Tuning a minibinder against bacterioferritin

The starting design was a 94-residue minibinder that rested its third and fourth helices against a helical patch of bacterioferritin from Bacteroidales. No binder here was made or assayed, and all structures and binding effects are predictions.

Target sequence: MDKQKSIEALQFFITNLNAQSFQHKLQAKIFGSMGYKKLEAKYLEHSEEEQGFVNQFIDRMLELGGELKQEAVSAQTLFQDPVEYLKADNKVSVEGIELLRKCIDGIKDDLTTFDMMKEYLKDEEKDMYWTEEQLGLIEVIGLKHWIIKTAI

Starting design: EELKEFTRFYKKFNRKYSKKVQEVIDKIFDKLKDAFKEKDDKKKVEKMKDIVDKIMSSMGPGEMSEDRADFILDFIMDIIKKVLKEIRKKKRKK

The binder's Val52, Met77, Ile80 and Leu84 covered a hydrophobic strip formed by the target's Leu137, Val140 and Ile141. Nearby, its Met56 and Leu73 lay against target His145, while Asp70 and Asp74 formed salt bridges with target Lys149. Throughout, residues numbered below 100 are the binder's, and higher numbers are the target's. Each trial modified the best design so far, called the working design.

The first trial changed Asp70 to Ser, and the variant performed better than the starting design in the predictions. The salt bridge to Lys149 gave way to hydrogen bonds with that residue, including one involving backbone. A short hydroxyl side chain probably suited this close approach better than a carboxylate. Ser70 was kept.

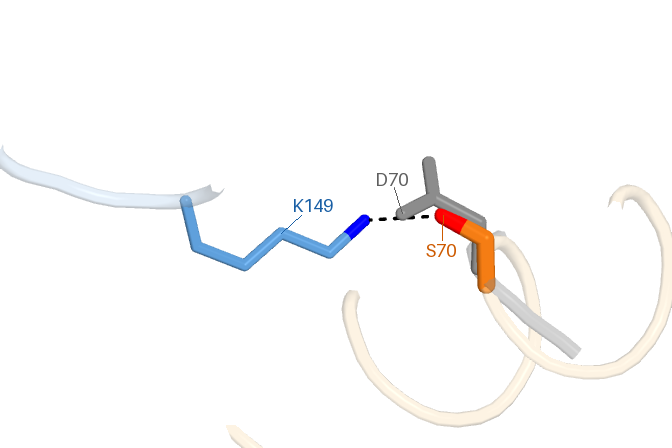
Asp70 to Ser beside target Lys149, with the old side chain gray, the new one orange and the target's residues blue. The close-ups each come from a single predicted structure, whose polar contacts are dashed; the description keeps to bonds found in a majority of the models.

Where Asp74 was changed to Met, predicted affinity slipped. Aspartate had both rested against Lys149 and paired with its charge, whereas methionine only grazed it. Here the salt bridge appeared to matter, and Asp74 stayed.

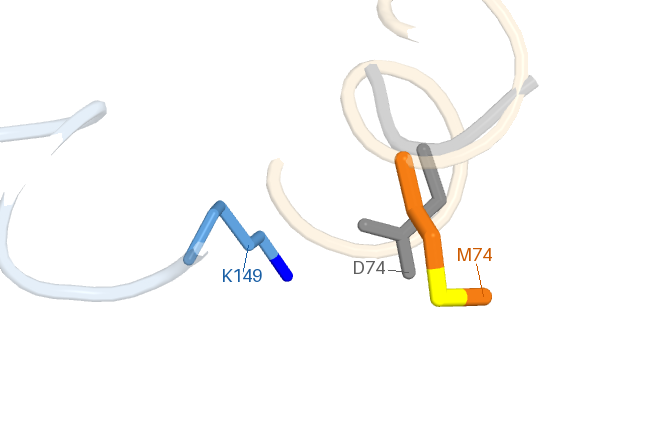
Asp74 to Met beside target Lys149.

The binder with Ser70 to Glu and Leu84 to Ala was expected to bind far less avidly than the working design. It had no reliable modelled placement, and both substitutions were dropped. Glutamate may have disrupted the hydrogen bonds to Lys149, or alanine may have uncovered Gly136 and Leu137, but the trial could not separate these possibilities.

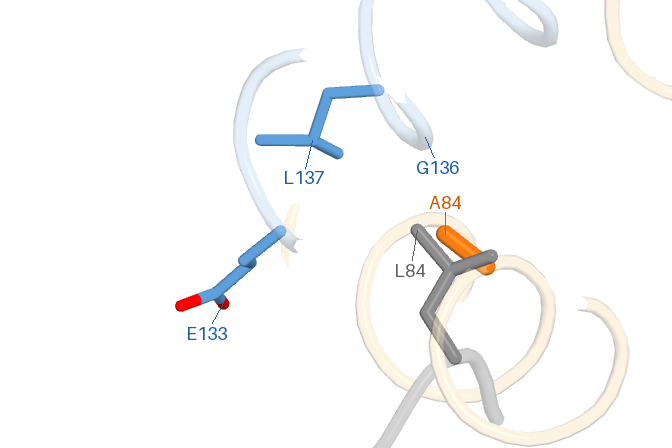
Leu84 to Ala near target Glu133, Gly136 and Leu137.

In simulations, the variant with Val52 to Leu and Lys81 to Arg was predicted to bind far less favorably. No dependable arrangement of the complex emerged. Valine had sat against Ile141, and lysine along Glu133 and Leu137. Both replacements preserved chemical character but were larger, so poor fit at either site was plausible. Neither was retained.

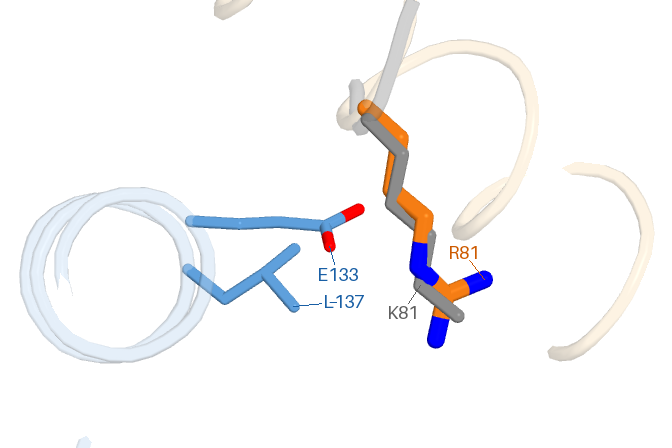
Lys81 to Arg near target Glu133 and Leu137.

Once Asp41 to Leu and Met56 to Asp were introduced, the predicted interaction strengthened. Position 41 made no lasting target contact in either form. Asp56 stayed against His145, as methionine had, and added a hydrogen bond, a natural pairing of carboxylate and imidazole. Elsewhere, Arg92 gained a hydrogen bond to Tyr129 and lost its salt bridge to Glu132. Asp56 offered the likelier explanation, though it was not tried alone. Both substitutions were carried forward.

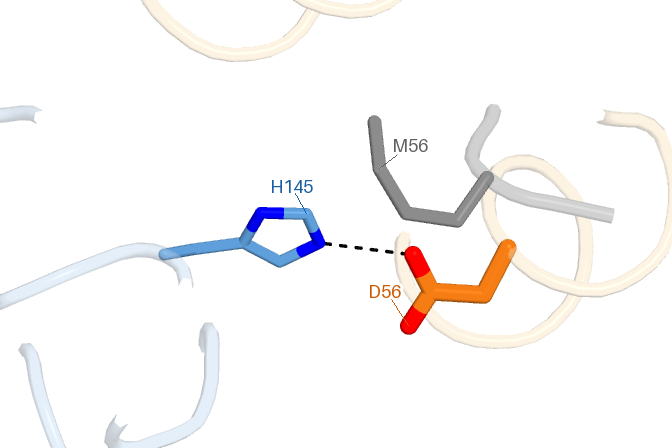
Met56 to Asp beside target His145.

Against the target, the Leu73 to Glu variant performed far worse in the calculations and could not be placed with confidence. Leucine had lain against His145, near the hydrophobic strip. Burying a charge there was probably costly, even with the same histidine accepting an acid at position 56. Leu73 stayed.

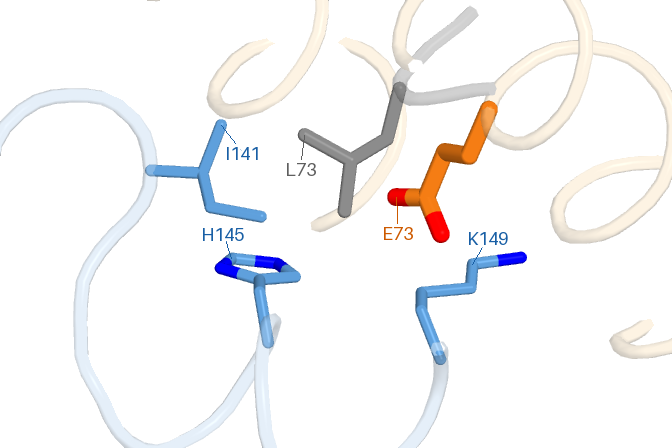
Leu73 to Glu near target Ile141, His145 and Lys149.

With Val45 to Leu, Ser70 to Leu, Lys81 to Glu and Arg92 to Leu together, predicted affinity fell. Leu45 only skimmed Val140, as valine had. Leu70 lost the hydrogen bonds to Lys149, and Leu92 lost the one to Tyr129. Glu81 kept contact with Leu137 but left Glu133, perhaps through charge repulsion, and Lys49 lost a salt bridge to Glu139. New contacts from Leu84 to Leu137 and Lys85 to Glu133 apparently did not compensate. The set was discarded, with no single cause isolated.

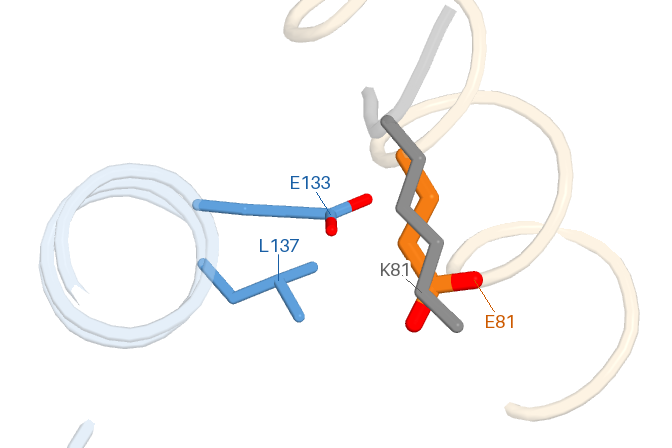
Lys81 to Glu near target Glu133 and Leu137.

The binder with Met48 to Val and Val52 to Met was expected to bind far less avidly, and its position on the target became uncertain. Met48 had merely brushed Val140, whereas Val52 had sat against Ile141. As with the earlier leucine, a longer side chain at position 52 may have fitted poorly, though each came with another substitution. The pair was dropped.

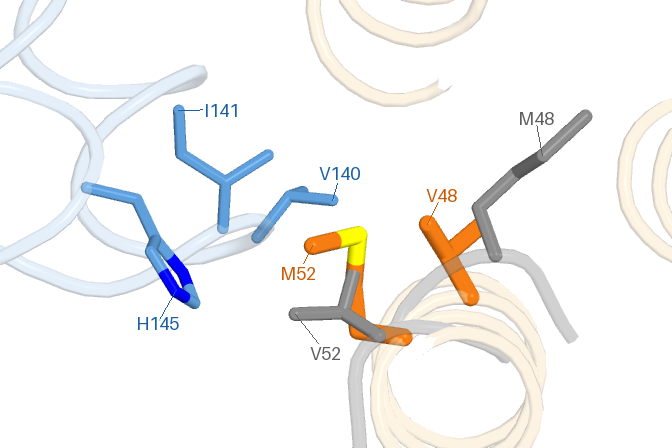
Val52 to Met and Met48 to Val near target Val140, Ile141 and His145.

In simulations, the Leu73 to Ile variant was predicted to bind more favorably than the working design. Leucine was by then contacting only His145, while isoleucine reached Lys149 as well. Moving the branch nearer the backbone presumably improved the fit while keeping the site nonpolar. Ile73 was adopted.

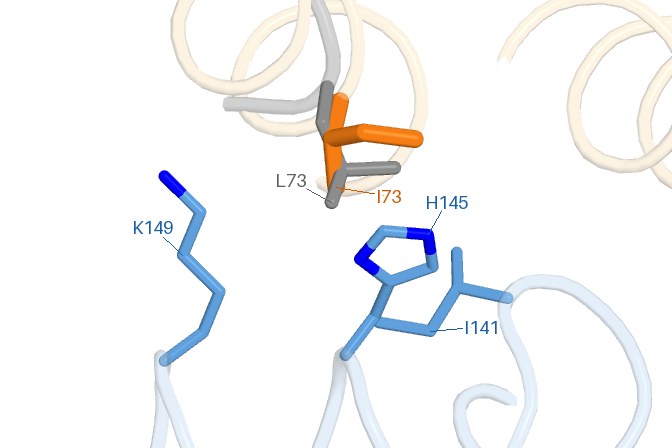
Leu73 to Ile near target Ile141, His145 and Lys149.

Once Lys93 to Asn was introduced, the predicted interaction persisted essentially unaltered. Neither side chain engaged the target consistently, so removing the charge cost no contact. Lys93 remained.

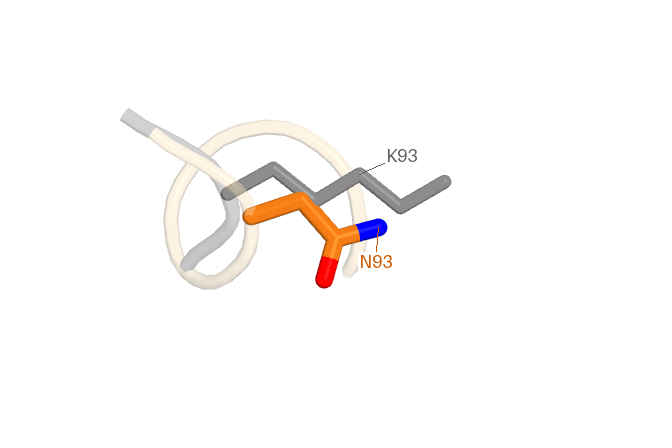
Lys93 to Asn, with no target residue close enough to show.

A variant combining Ile73 to Ala, Asp74 to Asn, Lys81 to Gly and Arg92 to Met performed far worse computationally and gave no trustworthy complex. The substitutions removed bulk beside His145 and Lys149, the charge paired with Lys149, the side chain along Glu133 and Leu137, and the hydrogen-bonding group for Tyr129. Glycine can also destabilize a helix. Any of these could have contributed, and none was kept.

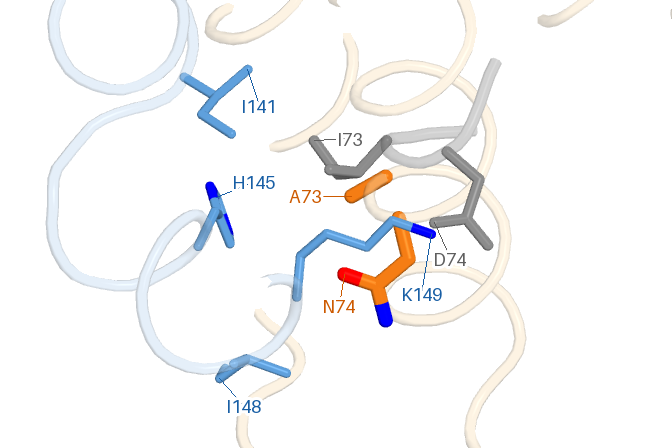
Asp74 to Asn and Ile73 to Ala near target Ile141, His145, Ile148 and Lys149.

Where Val45 to Leu, Met77 to Ile, Asp78 to Ala and Ile80 to Thr were made together, predicted affinity climbed. Leu45 now settled onto Val140, which valine had only skimmed, although it had not done so in the earlier combination. Ile77 kept methionine's contacts with Leu137, Ile141 and Lys149, and Thr80 kept isoleucine's with Leu137 and Val140. Position 78 stayed out of the interface, while Leu84 gained contact with Glu133. A closer fit along the strip was plausible, but no substitution could be credited alone. All four were carried forward.

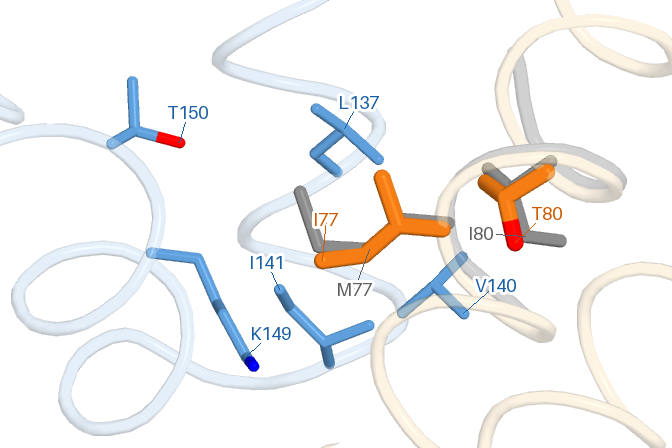
Met77 to Ile and Ile80 to Thr near target Leu137, Val140, Ile141, Lys149 and Thr150.

The binder with Val52 to Ile was expected to bind about as avidly as the working design. Isoleucine preserved the contact with Ile141. Like valine, and unlike leucine or methionine, it branches at the beta carbon, suggesting that shape mattered more than size here. Val52 stayed.

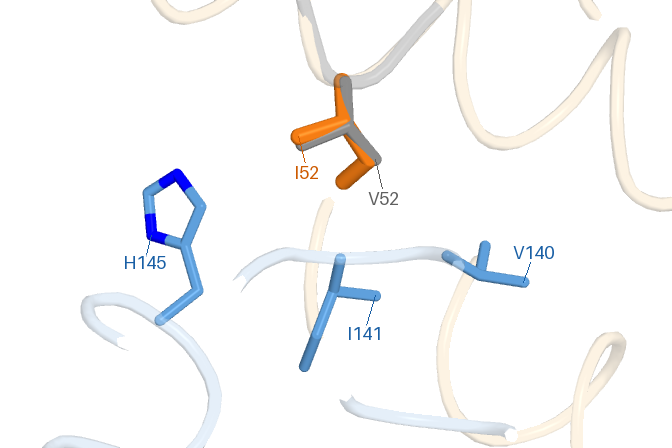
Val52 to Ile near target Val140, Ile141 and His145.

In simulations, the Phe9 to Trp variant was predicted to bind about as favorably as the working design. Neither ring, on the binder's first helix, made sustained contact with the target. Phe9 was retained.

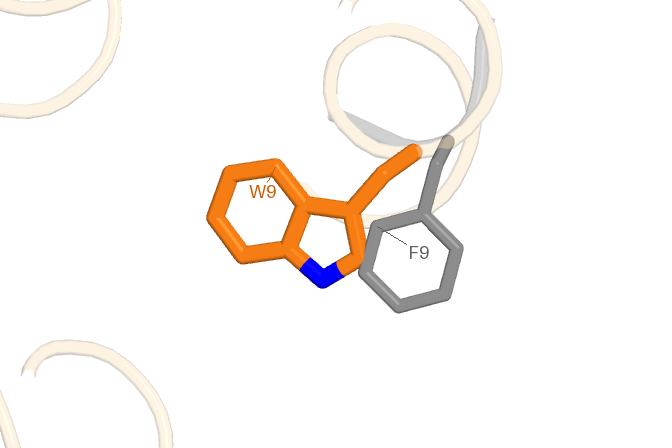
Phe9 to Trp, with no target residue close enough to show.

Once Lys91 to Arg was introduced, the modelled interaction remained about as strong. Arginine formed a salt bridge with Glu132, where lysine had no regular partner. Such peripheral ion pairs compete with water, which may explain the lack of gain. Lys91 stayed.

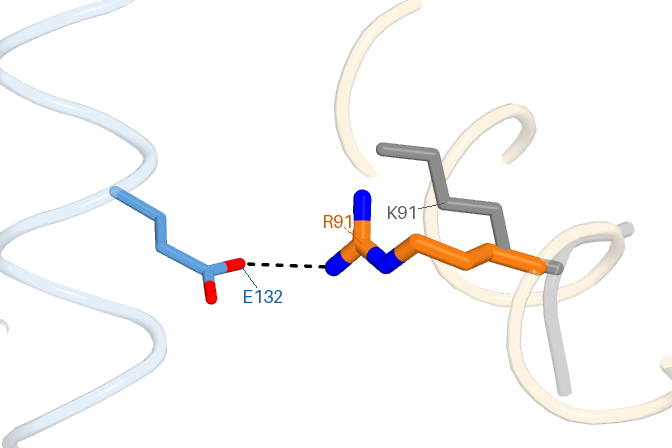
Lys91 to Arg beside target Glu132.

The Glu46 to Ala variant performed on par with the working design in the predictions. Glu46 had started near the like-charged Glu139, but by now neither it nor alanine held a target contact, so there was probably little repulsion to relieve. Glu46 remained.

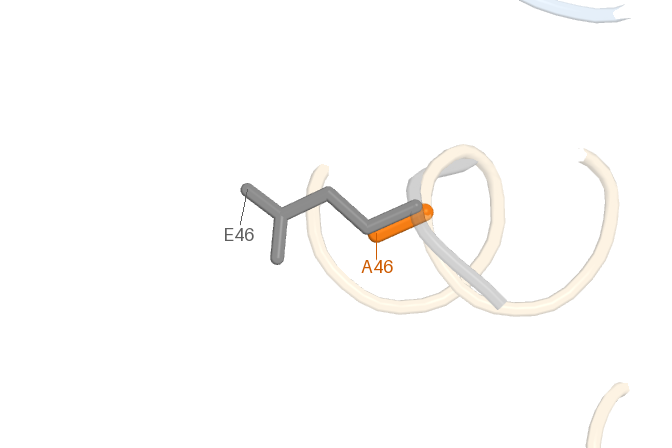
Glu46 to Ala, with no target residue close enough to show.

Where Met48 to Leu accompanied Lys91 to Arg, predicted affinity was roughly preserved. Leucine only brushed Val140, as methionine had, and the bridge from Arg91 to Glu132 again brought no evident benefit. Neither substitution was kept.

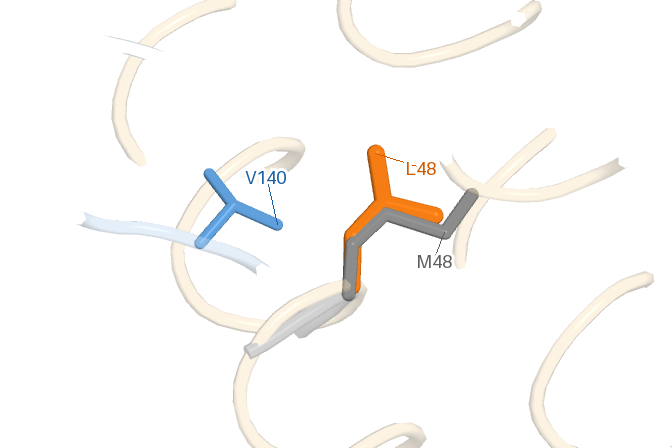
Met48 to Leu beside target Val140.

The best design overall carried Leu41, Leu45, Asp56, Ser70, Ile73, Ile77, Ala78 and Thr80. It was predicted to bind far better than the starting design, with a confidently modelled interface.

Final design: EELKEFTRFYKKFNRKYSKKVQEVIDKIFDKLKDAFKEKDLKKKLEKMKDIVDKIDSSMGPGEMSEDRASFIIDFIIAITKKVLKEIRKKKRKK

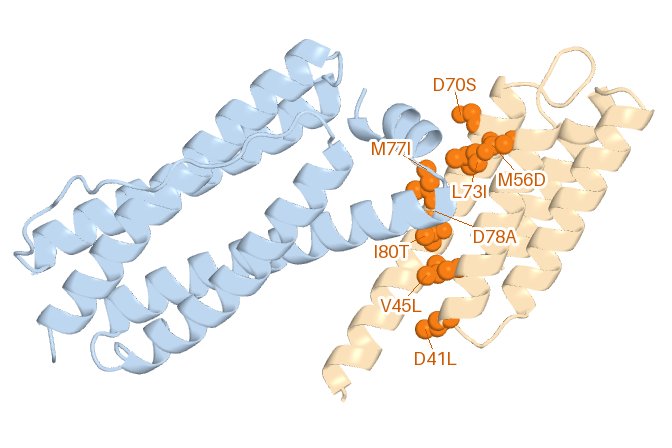
The final complex, with the target pale blue, the binder pale orange and side chains that differ from the start as orange spheres.

The predictions favor a binder that covers the target's Leu137, Val140 and Ile141 with closely fitted side chains: Leu45, valine or isoleucine at 52, Ile77 and Thr80. Around target His145 and Lys149, they favor a small hydrogen-bonding residue at 70, nonpolar isoleucine at 73 and an acid at 74, probably with aspartate at 56. Binder Lys49, Lys81, Leu84 and Arg88 complete the interface against target Glu139, Glu133, Gly136 and Tyr129, respectively, though none was tested alone.

The predictions argue most directly against glutamate at 73 and against trading the acid at 74 for methionine. More tentatively, because the substitutions came in groups, they discourage leucine or methionine at 52, larger residues at 70, and replacing Lys81 or shortening Leu84. They offer little reward for an extra salt bridge to target Glu132.